# Fitting a nanobody to a Roadblock/LAMTOR2 domain

The target is a Roadblock/LAMTOR2 domain-containing protein from a Nitrososphaerota archaeon: MLFVNVVPENKDEFEILCDKVFKIDDKIRSCRVINNKGKLEAGGMREGLKALEDSKKDEMLFMELSLRVRMRHEFDEEFGAVEFSLSYRGKIIVVSFPMKDERVLLVTTERQVDLGKVPFEILKLLK

The starting binder is a nanobody of 113 residues: QVQLQESGGGLVQAGGSLRLSCAASGNEILLRRMGWYRQAPGKEREFVAAIRYSGNTNYADSVKGRFTISRDNAKNTVYLQMNSLKPEDTAVYYCASGRGEYWGQGTQVTVSS

Predicted structure:
Amino acid sequence: MLFVNVVPENKDEFEILCDKVFKIDDKIRSCRVINNKGKLEAGGMREGLKALEDSKKDEMLFMELSLRVRMRHEFDEEFGAVEFSLSYRGKIIVVSFPMKDERVLLVTTERQVDLGKVPFEILKLLK
Amino acid sequence: QVQLQESGGGLVQAGGSLRLSCAASGNEILLRRMGWYRQAPGKEREFVAAIRYSGNTNYADSVKGRFTISRDNAKNTVYLQMNSLKPEDTAVYYCASGRGEYWGQGTQVTVSS
Repeated sequence: MLFVNVVPENKDEFEILCDKVFKIDDKIRSCRVINNKGKLEAGGMREGLKALEDSKKDEMLFMELSLRVRMRHEFDEEFGAVEFSLSYRGKIIVVSFPMKDERVLLVTTERQVDLGKVPFEILKLLK
Repeated sequence: QVQLQESGGGLVQAGGSLRLSCAASGNEILLRRMGWYRQAPGKEREFVAAIRYSGNTNYADSVKGRFTISRDNAKNTVYLQMNSLKPEDTAVYYCASGRGEYWGQGTQVTVSS
């Protein structure tokens, strides 16, 4: 009988994931887990850092990204599944990673982040 | 969304102690990680401490060993025990959910020398 202290289900799993993501690189500005309804389930900005956008724009961004994840399955048979998508913007970089159950890991970084390394280090955490 | 209400702030002599409380309600998912931030006059808000639903904690270096964060999940309440207070700890202390996505109104802590 495997009785260790009964721990409630992994309610901390997504916050732990975001903690690990932040440790990859100091240039990571935010890390968020977004559900299939575009709602925040874990994460946020790096502590002490203010978002560039307001909360209403966050809701629009999260919904848009949630829809994009669902639409990107169209070519999975031909090209394989999307592992991440990246928008290189004038002030920040936005990287999205599809997750199980139509969730999205949404990460933003400073423009100077090592693009050849950081997204792939994040992928390792999602395996 | 969430509602956060701090209490327990006040005036205290250097070397003294205070215990802050934060009563929380709302979306339970957003309350799984909670924390304390503080803002001194003329400075930006800074991280103080955070606690996850499981009880795992994280502290700013400036408060390690002096401050203890805890939570009562049944009451949706988070506490900050502040010992060995210094004048540098004078600030408005804010309870926050997540990584500062939602904030309470703040409670003033003033440490006199």

The site on the target includes a helix carrying Asp12, Glu15, Ile16, Asp19 and Phe22. Glu9, Asn10 and Lys11 lead into it, and loop residues between Leu40 and Lys50 lie alongside. Numbering runs sequentially along each chain and follows no antibody scheme. All structures and outcomes here are computed predictions, and real binding may differ.

## The three CDR loops

The starting nanobody has no reliable placement on the target, so its contacts are unknown. What is predicted for binding when Arg99 in its CDR3 is swapped to Trp?

Decline. This design cannot be placed reliably either, so no contacts explain the result.

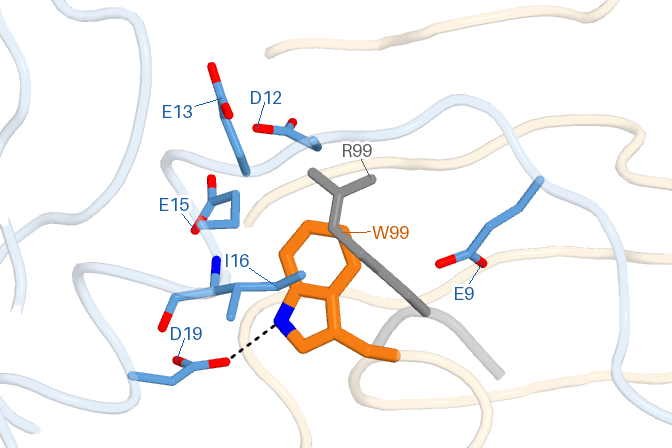
Arg99 to Trp near target Glu15 and Asp19, with the old binder laid onto the new pose, the old side chain gray, the new one orange and target residues blue. Throughout, dashed lines are the polar contacts of just the one model drawn; the description keeps to bonds found in a majority of the models.

Does binding rise if we instead swap Arg32 to Tyr, in CDR1?

No, it is predicted to fall. The placement stays uncertain, and we keep the starting sequence.

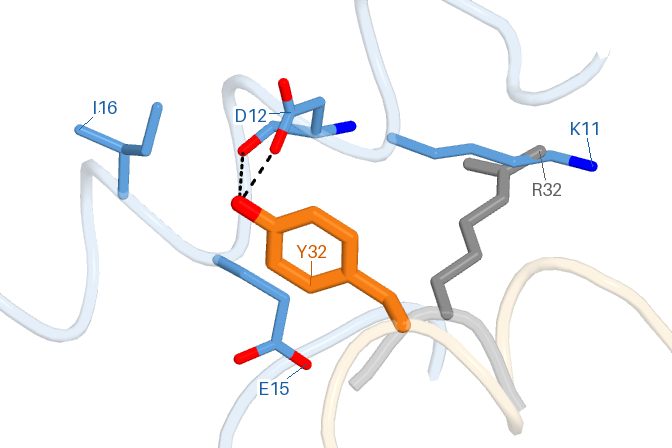
Arg32 to Tyr, with target Lys11, Asp12, Glu15 and Ile16.

What does swapping Arg52 to Asn, in CDR2, do to the interaction?

It tightens the modelled interaction. The nanobody now takes a definite position, with Asn52 resting against target Asp12. Perhaps arginine's broad guanidinium group fits poorly here. This becomes the best design so far, and Asn52 is carried forward.

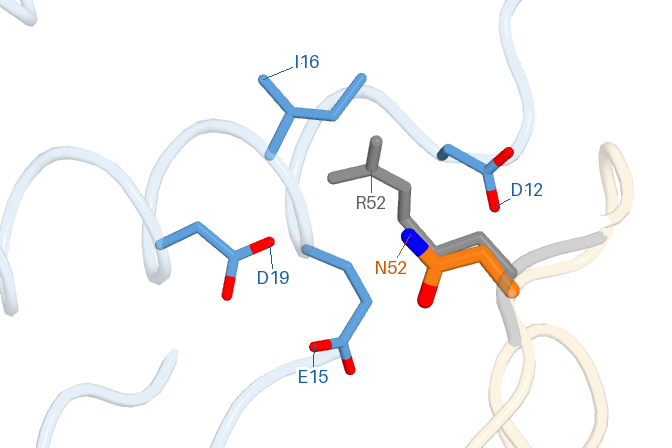
Arg52 to Asn, with target Asp12, Glu15, Ile16 and Asp19.

## Around target Lys11, Asp12 and Glu15

With Asn52 in place, binder Arg32 lies against target Lys11. Does swapping Arg32 to Tyr cost affinity in this setting?

Yes, a great deal of predicted affinity is lost, along with the definite pose. A rigid ring may be hard to accommodate where a flexible chain fits.

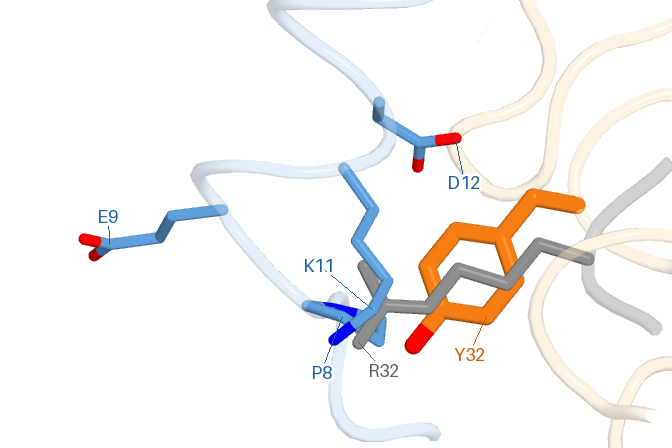
Arg32 to Tyr, with target Pro8, Glu9, Lys11 and Asp12.

Binder Arg99 forms salt bridges with target Glu15, Asp19 and Glu47, hydrogen-bonds to the Glu15 backbone, and touches Phe22, Gly43 and Gly44. Is Arg99 to Trp likely to harm binding?

Yes, it is expected to be very harmful, and no dependable pose remains. Tryptophan offers surface for packing but no positive charge, which this cluster of acids probably needs.

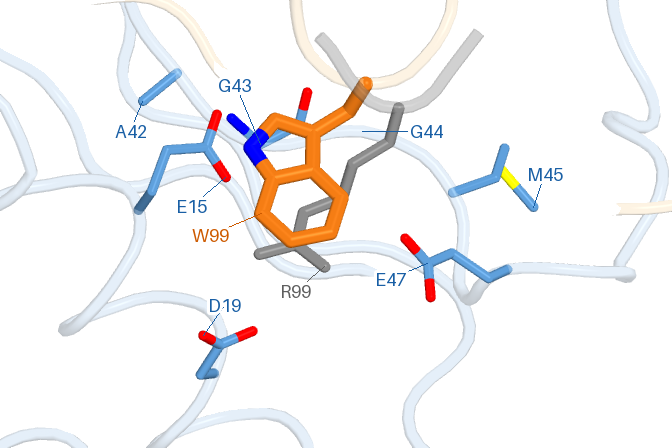
Arg99 to Trp, laid onto the earlier design's pose, with target Glu15, Asp19 and Glu47.

In CDR2, Tyr53 leans on target Lys11 and hydrogen-bonds to it, while its backbone bonds to target Asp12. Which word describes predicted binding after Tyr53 to Arg?

Decline, and a steep one. The nanobody's position becomes uncertain. Plausibly, the swap removes a ring that suits the lysine's hydrocarbon stem and puts a like charge beside its tip.

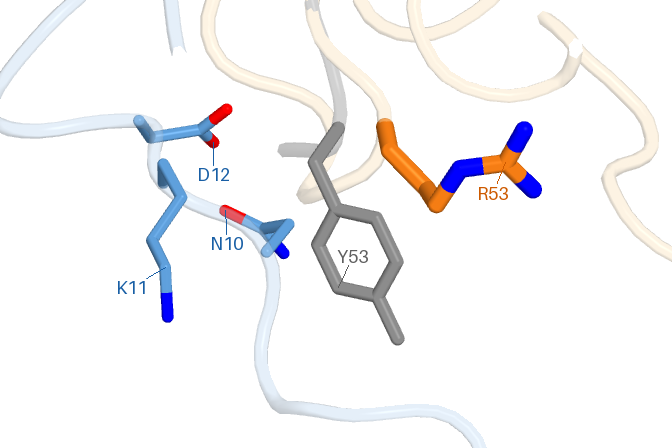
Tyr53 to Arg, with target Asn10, Lys11 and Asp12.

Next door, Ser54 hydrogen-bonds to target Asp12 through both backbone and side chain. Does binding rise after Ser54 to Phe?

No, it falls sharply in the prediction, leaving no clear pose. Phenylalanine has no hydroxyl, so it probably gives up a hydrogen bond on this polar surface with nothing to replace it.

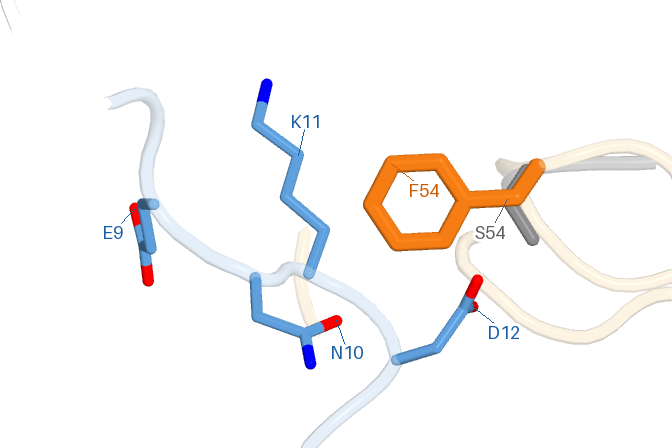
Ser54 to Phe, laid onto the earlier design's pose, with target Glu9 through Asp12.

In CDR1, Arg33 lies against target Glu15 and forms a salt bridge with target Glu47. What does Arg33 to Lys do to the interaction?

It greatly loosens the modelled interaction, and the binder no longer settles into place. Both residues are positive, so charge alone seems insufficient. Arginine's longer reach and flat end may be what let it meet both glutamates.

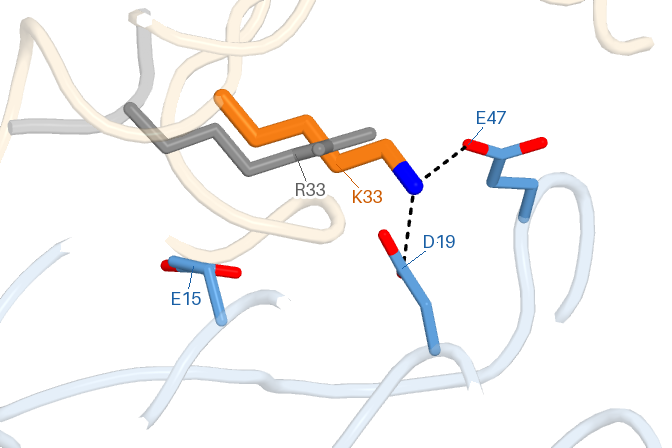
Arg33 to Lys, with target Glu15, Asp19 and Glu47.

Return to binder Arg32, resting on target Lys11. Does a design with Arg32 to Asn lose affinity?

No, predicted affinity is about the same. Asn32 still touches Lys11 and adds a hydrogen bond to its backbone. Elsewhere, binder Tyr37 gains a hydrogen bond to target Glu47, while binder Glu28 loses its salt bridge to Lys11. These changes may cancel, and the best design so far keeps Arg32.

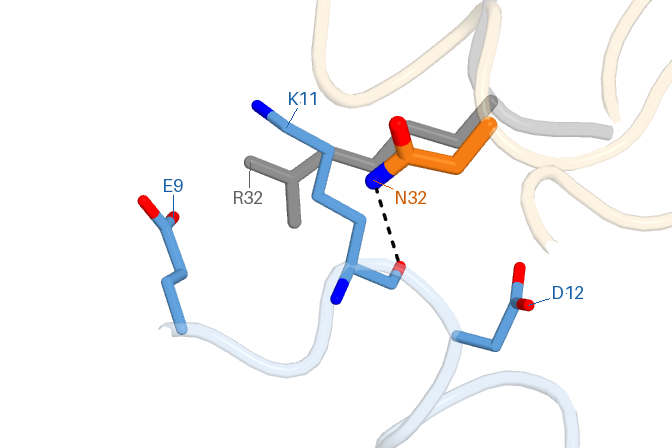
Arg32 to Asn, with target Glu9, Lys11 and Asp12.

Recall that binder Tyr53 offers target Lys11 both packing and a hydrogen bond. Is Tyr53 to Leu likely to be harmful?

Yes, weaker binding is expected. Leu53 keeps the packing and the backbone bond to target Asp12, but loses the hydrogen bond to Lys11. The missing hydroxyl, the missing ring or both could account for the drop.

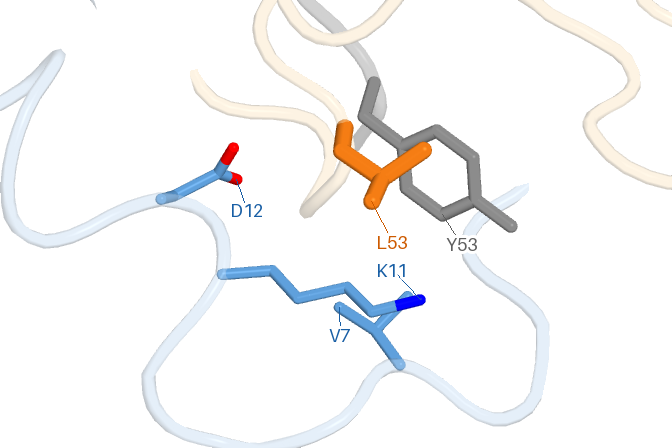
Tyr53 to Leu, with target Val7, Lys11 and Asp12.

Binder Arg33 still meets target Glu15 and Glu47. What is predicted for Arg33 to Glu?

Decline, by a wide margin. No trustworthy pose emerges. The new carboxylate would probably be repelled by the glutamates that arginine engages.

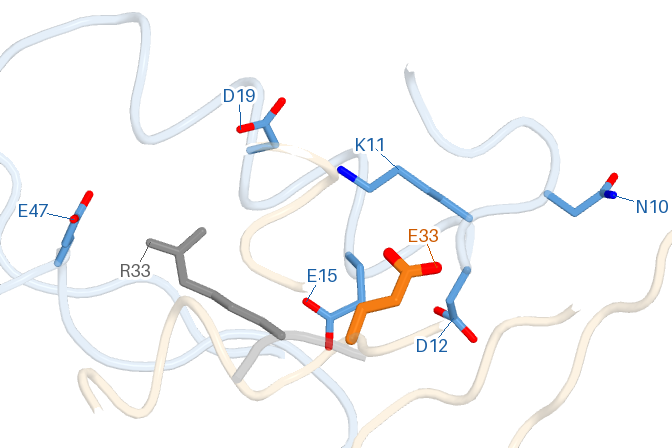
Arg33 to Glu, with target residues including Glu15, Asp19 and Glu47.

## The target helix and its neighbouring loops

Binder Asn52 touches target Asp12, and Glu101 in CDR3 touches target Leu40. Does binding rise when we swap Asn52 to Lys and Glu101 to Asn together?

Yes, it is predicted to rise. Lys52 stretches along target Asp12, Glu15 and Ile16 to form a salt bridge with Asp19. Asn101 stays against Leu40 and hydrogen-bonds to the backbone of target Gly43. Binder Arg33 gains a salt bridge to Glu15, while target Glu47 gains a hydrogen bond from binder Tyr37 and loses its bridge to binder Arg99.

Adding a positive charge and removing a negative one both plausibly suit this acidic surface, so neither swap can take the credit alone. Both are carried forward in the best design so far.

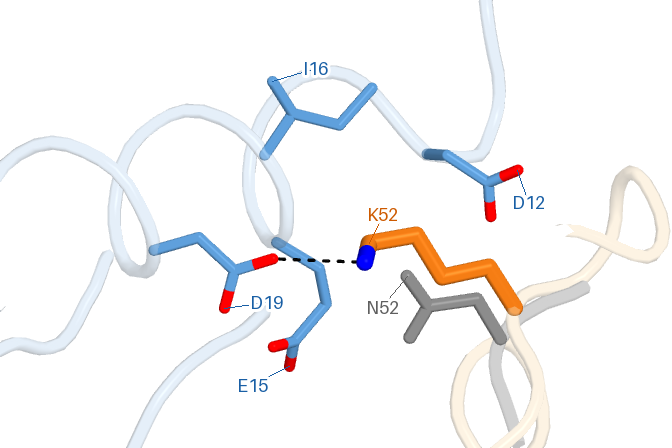
Asn52 to Lys, with target Asp12, Glu15, Ile16 and Asp19.

In this design, binder Ser54 still hydrogen-bonds to target Asp12 through side chain and backbone. What does Ser54 to Tyr do to the interaction?

It tightens the predicted interaction. Tyr54 keeps the backbone bond, lies across target Asn10, Lys11 and Asp12, and hydrogen-bonds to the backbone of target Glu9. Its hydroxyl may explain why it fares so differently from phenylalanine, although that swap is made with different residues at positions 52 and 101. Tyr54 joins the best design so far.

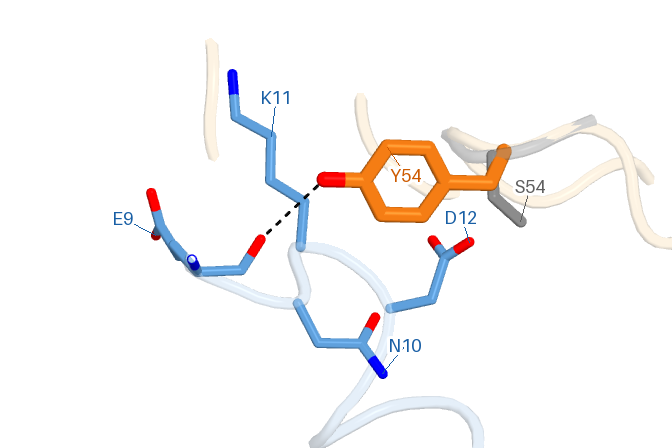
Ser54 to Tyr, with target Glu9, Asn10, Lys11 and Asp12.

Binder Arg99 now bridges to target Glu15 and Asp19 and sits against Phe22, Gly43 and Gly44. Does swapping Arg99 to Gln cost affinity?

Yes, the computed loss is large, and the nanobody shifts. Gln99 touches target Leu40 and hydrogen-bonds to the target's own Arg32 and Gly43 backbone. Binder Arg33 and Tyr37 let go of target Glu47, and new contacts, including a bridge from Arg33 to target Asp19, do not compensate. As with tryptophan, a neutral side chain seems unable to anchor CDR3 to the acidic helix.

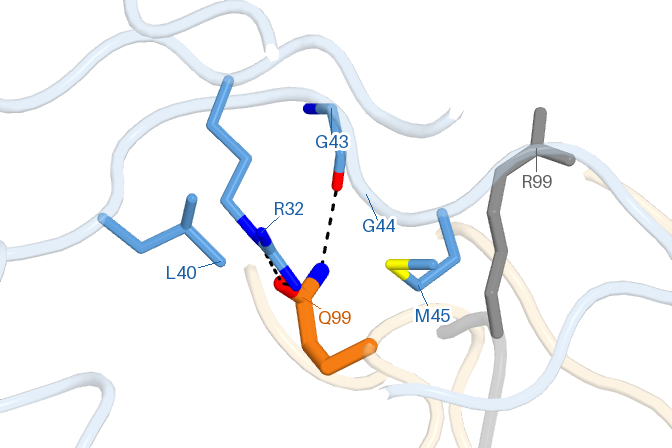
Arg99 to Gln, with the old binder laid onto the new pose, near target Arg32, Leu40 and Gly43.

In the best design so far, Tyr53 lies on target Lys11 and bonds through its backbone to target Asp12, while Asn101 only grazes target Leu40 and Gly43. Is pairing Tyr53 to Phe with Asn101 to Trp likely to harm binding?

Yes, the pair is predicted to be harmful. Phe53 keeps tyrosine's contacts, and Trp101 covers target Leu40, Glu41 and Ala42 and hydrogen-bonds to the Gly43 backbone. Binder Arg99 picks up target Glu47 and the Met45 backbone but loses its salt bridge to Glu15. That rearrangement may outweigh the added packing, though we cannot assign it to either swap.

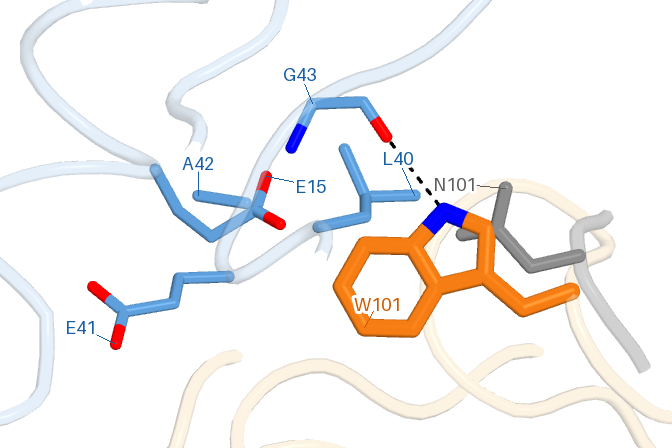
Asn101 to Trp, with target Glu15 and Leu40 through Gly43.

## CDR1, CDR2 and the target's glutamates

Ile29 in CDR1 rests against target Glu41. Which word describes predicted binding after Ile29 to Asn?

Decline. Asn29 hardly reaches Glu41, although binder Leu30 now meets target Leu40 and binder Arg99 bonds to the backbone of target Glu15. Isoleucine probably packs better against the glutamate's hydrocarbon stem, since even a charged residue offers some nonpolar surface.

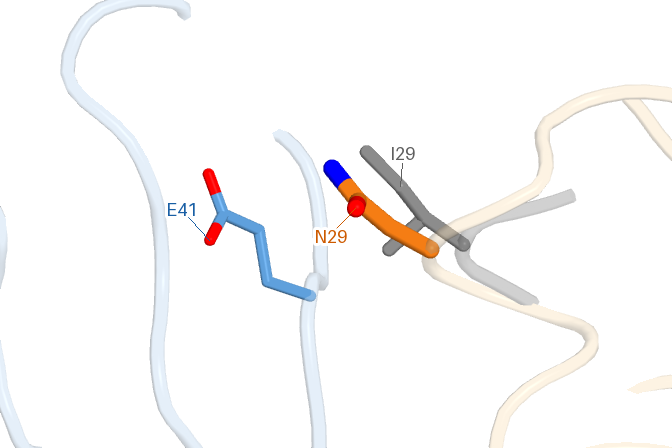
Ile29 to Asn, with target Glu41.

Binder Arg33 bridges to target Glu15 and Glu47, and binder Tyr54 spans target Glu9 through Asp12. Does binding rise with Arg33 to Phe and Tyr54 to Asp together?

No, it is predicted to fall a long way. Phe33 only brushes Glu15, and Asp54 makes no lasting contact. The pose moves, with binder Arg32 trading target Glu9 for Asp12, and binder Ile29 leaving target Glu41. Removing a positive charge and adding a negative one probably both work against this acidic site, but their effects cannot be separated.

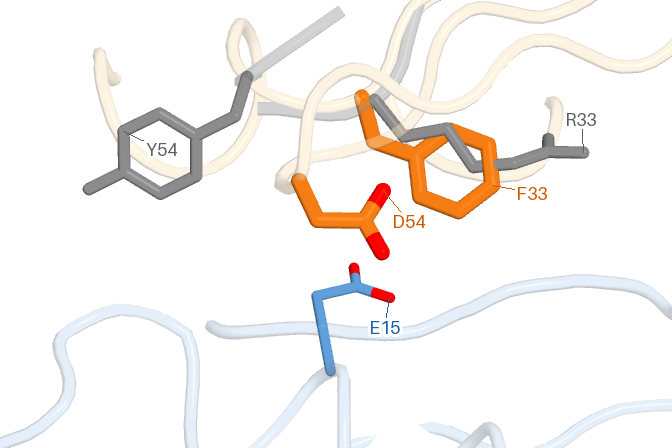
Arg33 to Phe and Tyr54 to Asp, with the old binder laid onto the new pose, near target Glu15.

## The whole interface

The best design overall differs from the start by Arg52 to Lys, Ser54 to Tyr and Glu101 to Asn. It is predicted to bind far better, with moderate confidence in the modelled interface.

Its sequence is: QVQLQESGGGLVQAGGSLRLSCAASGNEILLRRMGWYRQAPGKEREFVAAIKYYGNTNYADSVKGRFTISRDNAKNTVYLQMNSLKPEDTAVYYCASGRGNYWGQGTQVTVSS

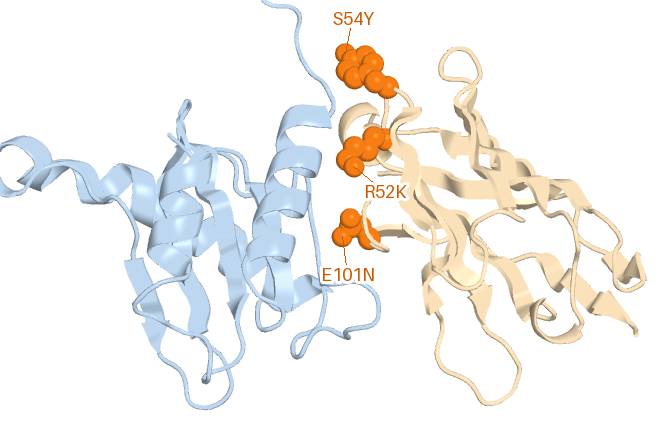
The final complex, with the target pale blue, the binder pale orange and side chains that differ from the start as orange spheres.

So what does this target want from a binder? The predictions favor well-placed positive side chains facing target Glu15, Asp19 and Glu47. That means arginine at binder positions 33 and 99, where every replacement tried fares much worse, even lysine at 33. At 52 they favor lysine, with the caveat that it is tested only alongside Asn101.

Against target Glu9 through Asp12, they favor tyrosines at binder positions 53 and 54, which offer both a ring and a hydroxyl. Binder position 32 tolerates arginine or asparagine, and position 29 does better with nonpolar isoleucine. In support, binder Glu28 pairs with target Lys11, framework Tyr37 and Phe47 meet target Glu47, and framework Glu44 pairs with target Lys50, though none of these is tested by a swap.

The predictions argue against a binder with neutral residues at 99, an acid at 33, arginine at 52 or 53, leucine at 53, tyrosine at 32 or phenylalanine at 54. They favor positive charge only where its reach and shape suit the target's acids.